Fitting two helices to ATP synthase subunit delta

A methionine, with its flexible, sulfur-containing side chain, lies among nonpolar and charged neighbors on chloroplastic ATP synthase subunit delta from Cyanidioschyzon merolae. This surface is the target of a 68-residue minibinder.

Target sequence: MKQKIVEPYAQALFRLKDDIDLTPLWEMARDSKFMQLLMNPSIPKEKKWQLFQPFDKLVQSWLEVIWKKKRMNLLAEICASYLELRKKKEGIVTVFVTSATPLTDTQTQQLEVQLTRMCQAKHLQCEYQVDAQLLAGLKIQMNGQLIDTSWQTQLKQLMKSLW

Starting binder: SRIRELFEDFIRFLRGWLRRLRRALAANDADEGQDEERKRRRRARLEKRIALVEKNLRAVRRLAREIA

Predicted starting complex, target first:
Amino acid sequence: MKQKIVEPYAQALFRLKDDIDLTPLWEMARDSKFMQLLMNPSIPKEKKWQLFQPFDKLVQSWLEVIWKKKRMNLLAEICASYLELRKKKEGIVTVFVTSATPLTDTQTQQLEVQLTRMCQAKHLQCEYQVDAQLLAGLKIQMNGQLIDTSWQTQLKQLMKSLW
Amino acid sequence: SRIRELFEDFIRFLRGWLRRLRRALAANDADEGQDEERKRRRRARLEKRIALVEKNLRAVRRLAREIA
């Protein structure tokens, strides 16, 4: 449900300009003290907007829309969604790897070499997580432009060969 | 007050962020193993972020004085 609300705002900005460095805004929006200031009703909107002055006018206009639709509580998620659109445009493939036990450096290195080969991505970004409830060796999930059907067989083979 | 505490905490966050960016810039400049063009691009990105955080810090301090 949140994603259905968040994605249109990110996509609207991305269609206007797809090369904005939103990382600084995302970092601010993740900070709880910033969000408490932004959402504090005792501070007039005009004063709150001084916090966004360093960002360019397109971003400020986009923030006005988010404010008017009362979605500022989702600002961090909206920024994250935009950053994911940029990663997809840049050919970054994000892979989430879940294992029952922490992977060794050797296992991680082998996995990343094989995933890079399989994806033919310009850049591979792996995120690792441990879930002791996992019964089989690895759970691999690719995000975004995850894969066409040709990769599903190769992923199954990779998972079997590592464990 | 609670608003004053929020401003002080956010200023502390911005100063910490600025320190991390400046350390990253120094590390980039000291890296002898990287391509010079890659170092130049990363330097430019870090400098832009530093300038943005410095502007934000000035704005937050000004706002805190106006409200306090």

That methionine is the target's Met28, and both binder helices touch it. All structures and effects on binding described here come from computation, not experiment. Each variant makes one mutation in the template, the best design so far, and is compared with it.

Alanine in place of the binder's Leu6 is strongly disfavored by the calculation. Leucine, on the first helix, rests against the target's Gln36 and Leu37, whereas the variant has no reliably predicted binding position. A methyl group probably cannot fill the same space.

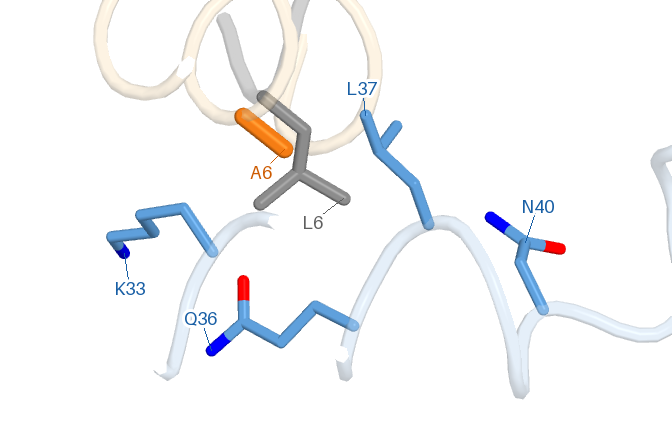
Alanine replacing Leu6 near target Gln36 and Leu37, with the old side chain gray, the new one orange and target residues blue. Each close-up shows one of several predicted models, with close polar atoms joined by dashes; the discussion ignores those that don't recur across predictions.

With tyrosine in place of Arg2, the modelled interaction gets much weaker, and the binder's placement becomes uncertain. This first-helix arginine has no consistent contact with the target, so the contacts do not explain the loss.

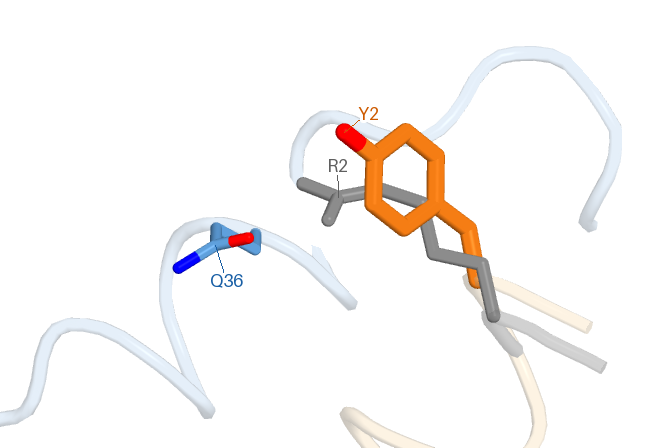
Tyrosine replacing Arg2 near target Gln36, with the variant overlaid on the template's pose.

Leucine in place of Phe10 is heavily disfavored by the calculation. The first-helix ring lies against the target's Phe34 and Leu37, and without it no dependable complex emerges. Leucine is also nonpolar, which suggests that this spot needs a particular size and shape.

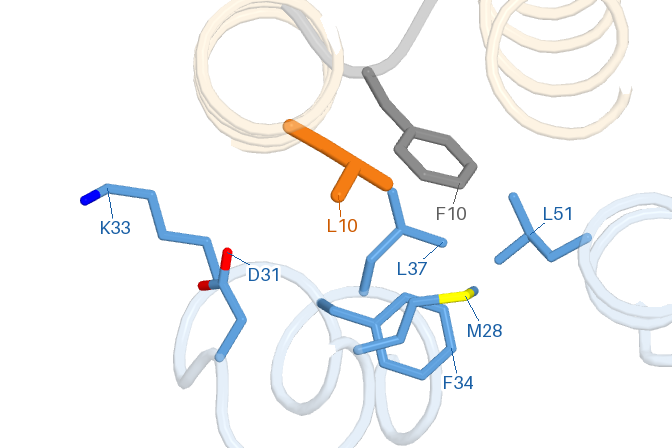
Leucine replacing Phe10, with target Met28, Phe34 and Leu37.

On the second helix, histidine in place of Leu52 makes the modelled interaction far weaker. Leucine meets the target's Pro24 and Phe55, while the histidine variant cannot be placed with confidence. A polar ring is probably a poor match for these hydrocarbon surfaces.

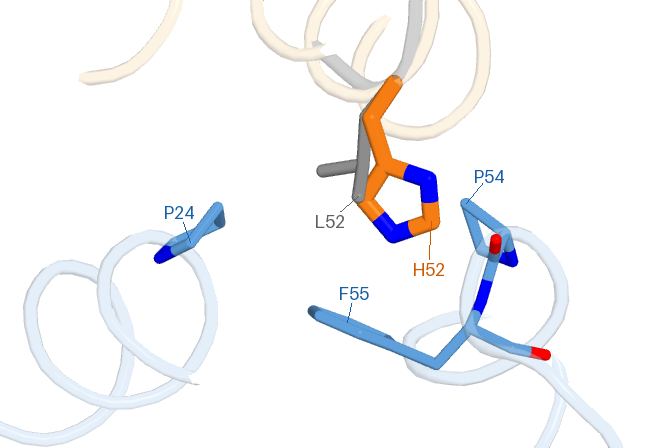
Histidine replacing Leu52 near target Pro24, Pro54 and Phe55, overlaid on the template's pose.

The calculation strongly disfavors lysine in place of Glu66. Near the end of the second helix, this glutamate forms a salt bridge with the target's Lys47. Reversing the charge plausibly turns attraction into repulsion, though the resulting complex is too uncertain to show it.

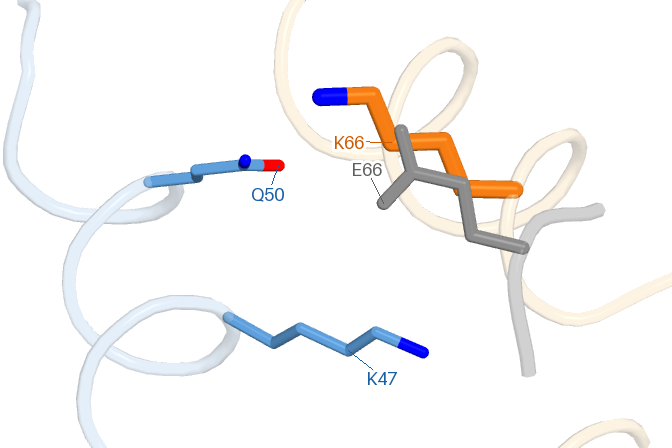
Lysine replacing Glu66, with target Lys47 and Gln50.

With tyrosine in place of Trp17, the modelled interaction gets much stronger. Tryptophan, on the first helix, touches the target's Pro24, Glu27 and Met28; tyrosine keeps Pro24 and Glu27. The binder's Phe13 now reaches Glu27, its Arg20 forms a salt bridge with that glutamate, and its Ile3 takes over from Ile67 against the target's Ile43. The smaller ring may let the helix settle more comfortably. This variant becomes the template.

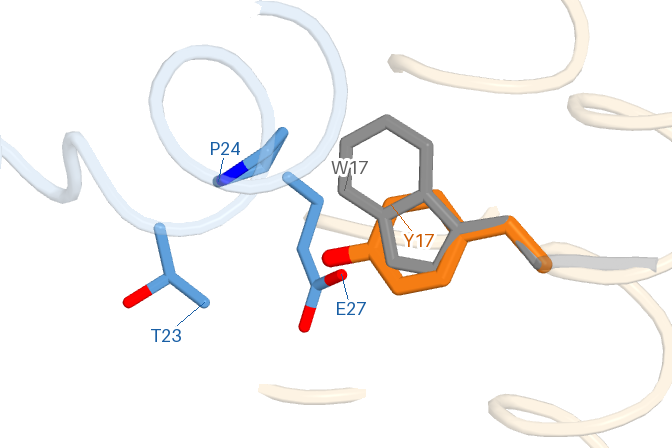
Tyrosine replacing Trp17 near target Thr23, Pro24 and Glu27, with the old binder overlaid on the new pose.

Asparagine in place of Arg49 is disfavored by the calculation. On the second helix, arginine makes a salt bridge to the target's Asp21, hydrogen-bonds to Thr23 and leans on Pro24. Asparagine hydrogen-bonds to Asp21 and still meets Pro24, but loses Thr23. The binder's Arg45 picks up a salt bridge to Asp21, and Ile67 replaces Ile3 at the target's Ile43. These shifts apparently fail to make up for arginine's reach and charge.

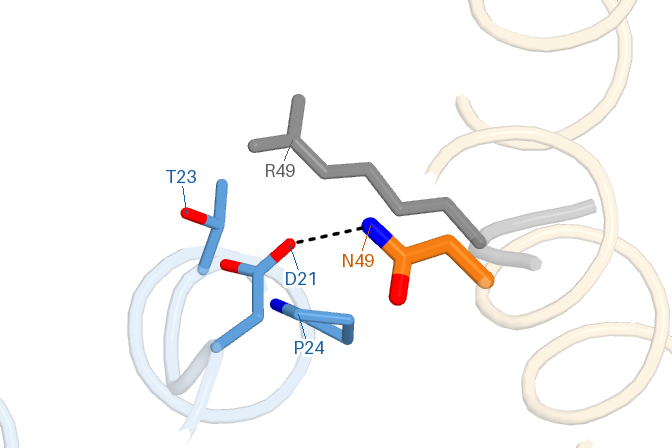
Asparagine replacing Arg49, with target Asp21, Thr23 and Pro24.

Glycine in place of Leu6 leaves the modelled interaction far weaker. In this template, leucine touches the target's Lys33, Gln36 and Leu37, and the variant yields no trustworthy arrangement. Glycine removes that packing surface and may also loosen the helix.

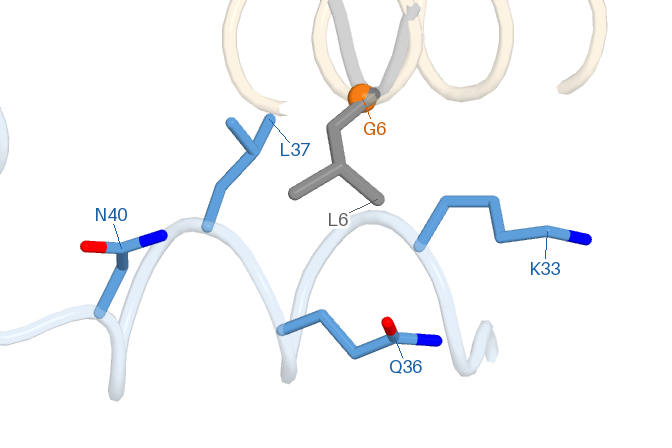
Glycine replacing Leu6 near target Lys33, Gln36 and Leu37, overlaid on the template's pose.

Isoleucine in place of Phe7 leaves the modelled interaction about the same. Both side chains reach from the first helix to the target's Leu37, so an aromatic ring seems unnecessary. Elsewhere, the binder's Val60 meets the target's Leu51 and its Glu66 hydrogen-bonds to Gln50, while its Asn56 loses Met28 and a hydrogen bond to Leu51's backbone. The template keeps phenylalanine.

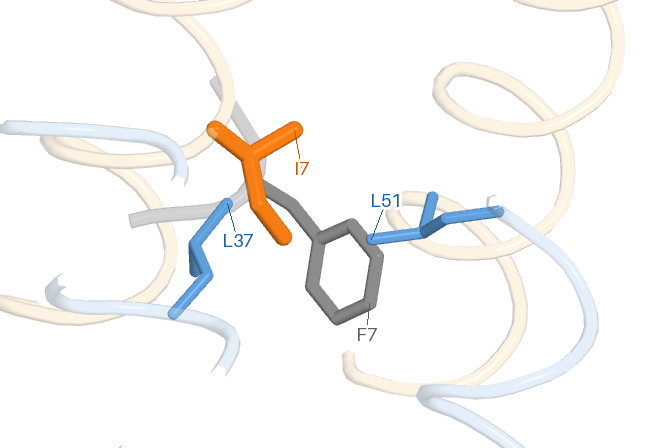
Isoleucine replacing Phe7, with target Leu37 and Leu51.

Alanine in place of Arg45 is sharply disfavored by the calculation. This second-helix arginine only grazes the target's Asp21, and alanine makes no lasting contact. The binder's Arg49 also loses its hydrogen bond to Thr23. Positive charge near Asp21 may help, but such small contact changes hardly explain so large an effect.

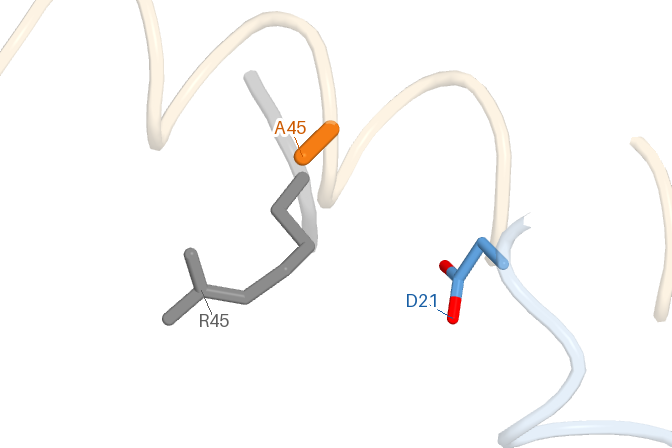
Alanine replacing Arg45, with target Asp21.

The modelled interaction gets much weaker with valine in place of Ile3. Isoleucine, at the start of the first helix, sits against Ile43 in a target loop. Valine, one carbon smaller, merely brushes Leu37, Asn40 and Ile43, so the extra reach seems to matter.

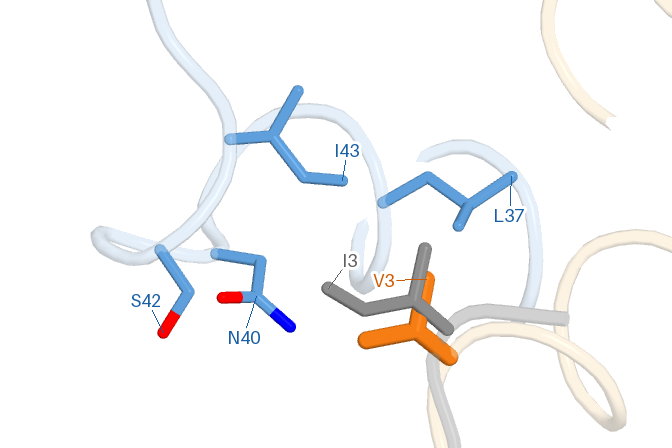
Valine replacing Ile3, with target Leu37, Asn40 and Ile43.

Tryptophan in place of Phe10 is strongly disfavored by the calculation, and no convincing complex is predicted. Phenylalanine here nestles among the target's Met28, Phe34 and Leu37. With both a smaller and a larger replacement losing, the space appears closely matched to its single ring.

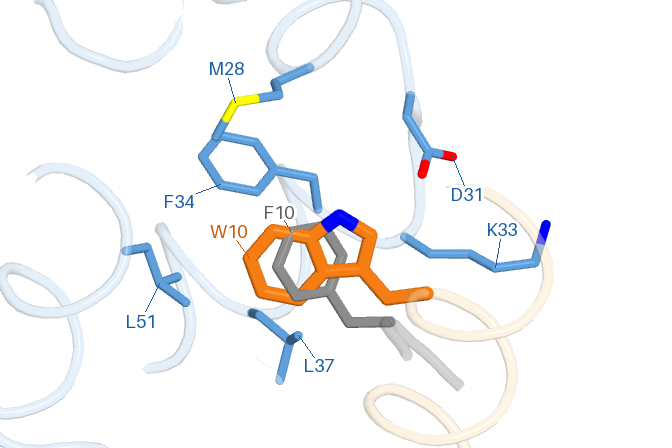
Tryptophan replacing Phe10, with target Met28, Phe34 and Leu37.

Isoleucine in place of Ala59 makes the modelled interaction stronger. From the second helix, alanine scarcely reaches the target's Gln50, whereas isoleucine lies against Gln50, Gln53 and Pro54, probably filling unused space. The binder's Arg62 gains a hydrogen bond to Gln50, although its Arg49 loses packing with Asp21 and the hydrogen bond to Thr23, and its Leu52 leaves Pro24. The mutation joins Tyr17 in the template.

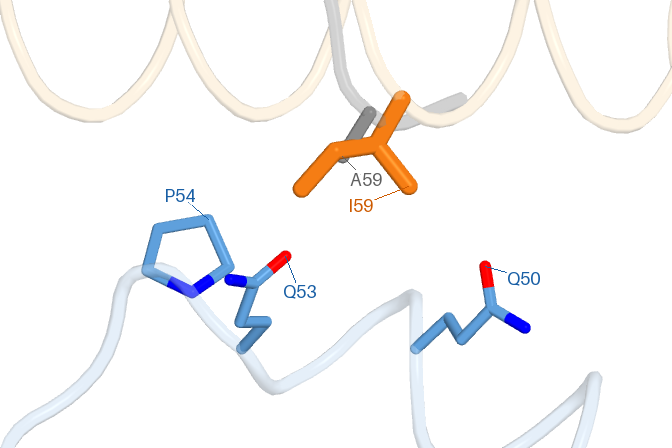
Isoleucine replacing Ala59, with target Gln50, Gln53 and Pro54.

Histidine in place of the binder's Arg43 is neither favored nor disfavored by the calculation. Neither side chain at this second-helix position stays in touch with the target, which fits the neutral result. Arginine is retained.

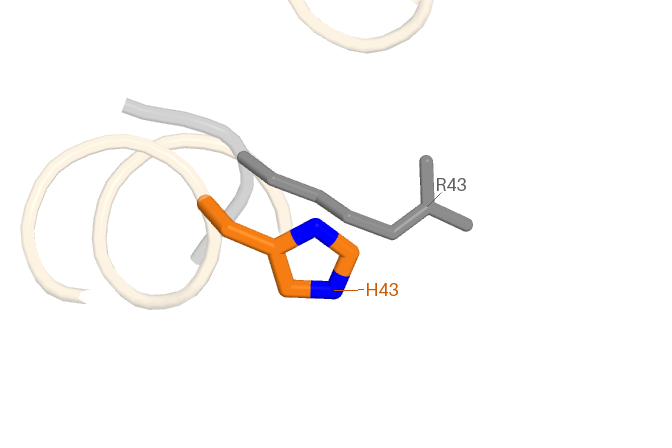
Histidine replacing the binder's Arg43, with no target residue close enough to draw.

With isoleucine in place of Leu6, the modelled interaction gets far weaker. The new side chain touches the target's Lys33, Gln36 and Leu37 just as leucine does, and the only listed contact to disappear is between the binder's Phe13 and the target's Met28. That explains little. Alongside the alanine and glycine results, it suggests that leucine's shape, and perhaps its preference for helices, counts as well as its bulk.

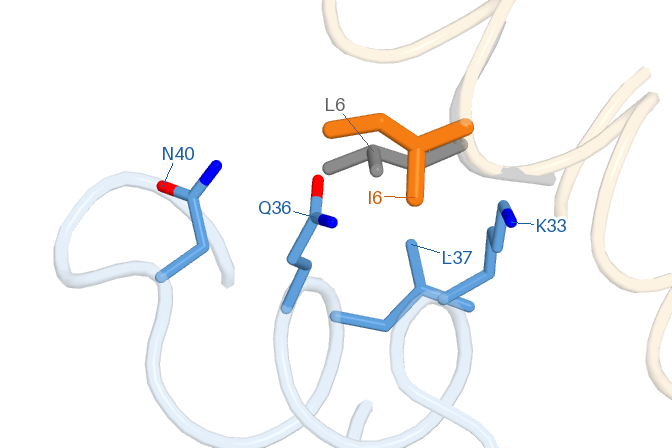
Isoleucine replacing Leu6, with target Lys33, Gln36 and Leu37.

Isoleucine in place of Leu52 makes little difference to the modelled interaction. It keeps leucine's contacts with the target's Pro54 and Phe55 and adds Pro24. Given the histidine result, this position seems to need nonpolar character more than a specific branching pattern. Leucine stays.

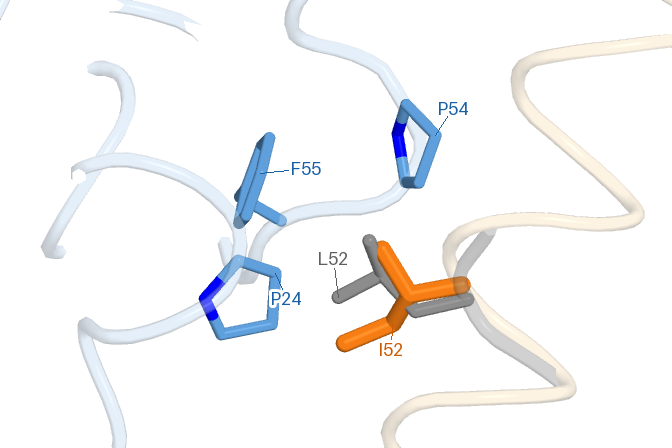
Isoleucine replacing Leu52, with target Pro24, Pro54 and Phe55.

The calculation is essentially indifferent to glutamine in place of Lys55. Both run from the second helix alongside the target's Pro54, suggesting that the carbon stem makes the contact and the charge adds little. The template is unchanged.

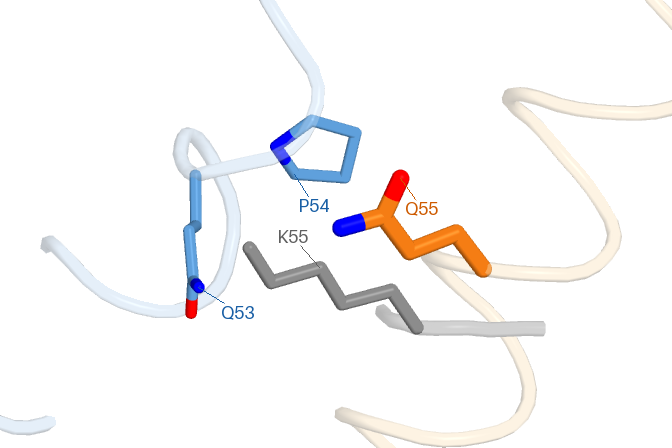
Glutamine replacing Lys55, with target Gln53 and Pro54.

Isoleucine in place of Asn56 is favored by the calculation. Asparagine, on the second helix, touches the target's Met28 and Pro54 and hydrogen-bonds to the backbone of Leu51. Isoleucine gives up that bond, keeps Met28 and Pro54, and adds Phe55. The binder's Leu52 regains Pro24, and its Ile59 and Val60 meet Leu51. In such nonpolar surroundings, better packing apparently outweighs the hydrogen bond, and the mutation is kept.

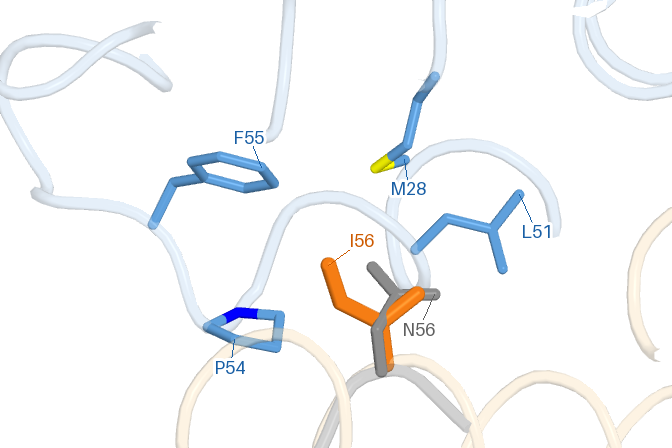
Isoleucine replacing Asn56, with target Met28, Leu51, Pro54 and Phe55.

The best design overall carries Tyr17, Ile56 and Ile59. Its interface is confidently predicted, and its modelled interaction is much stronger than that of the starting binder.

Final binder: SRIRELFEDFIRFLRGYLRRLRRALAANDADEGQDEERKRRRRARLEKRIALVEKILRIVRRLAREIA

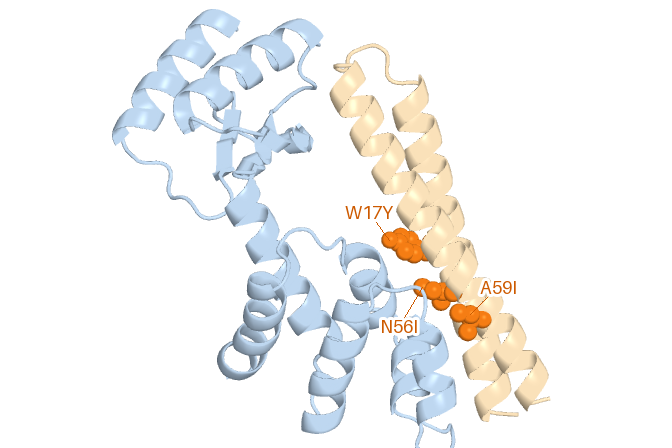
The final complex, with the target pale blue, the binder pale orange and the side chains that differ from the start as orange spheres.

On the binder's first helix, the predictions favor closely fitted side chains: Ile3 against the target's Ile43, Leu6 against Lys33, Gln36 and Leu37, and Phe10 among Met28, Phe34 and Leu37. Even similar replacements fare badly at these positions. Beside the target's Pro24 and Glu27, tyrosine is preferred to tryptophan at position 17.

On the second helix, they favor branched nonpolar residues at positions 52, 56 and 59, covering the target's Met28, Leu51, Pro54 and Phe55. Complementary charges flank this patch, with the binder's Arg49 and Arg45 near the target's Asp21, and its Glu66 paired with Lys47. Binder positions 7, 43 and 55 tolerate the substitutions tried. The calculation argues against histidine at 52, lysine at 66, shortening either arginine near Asp21, and tyrosine at position 2, despite Arg2's lack of a steady contact.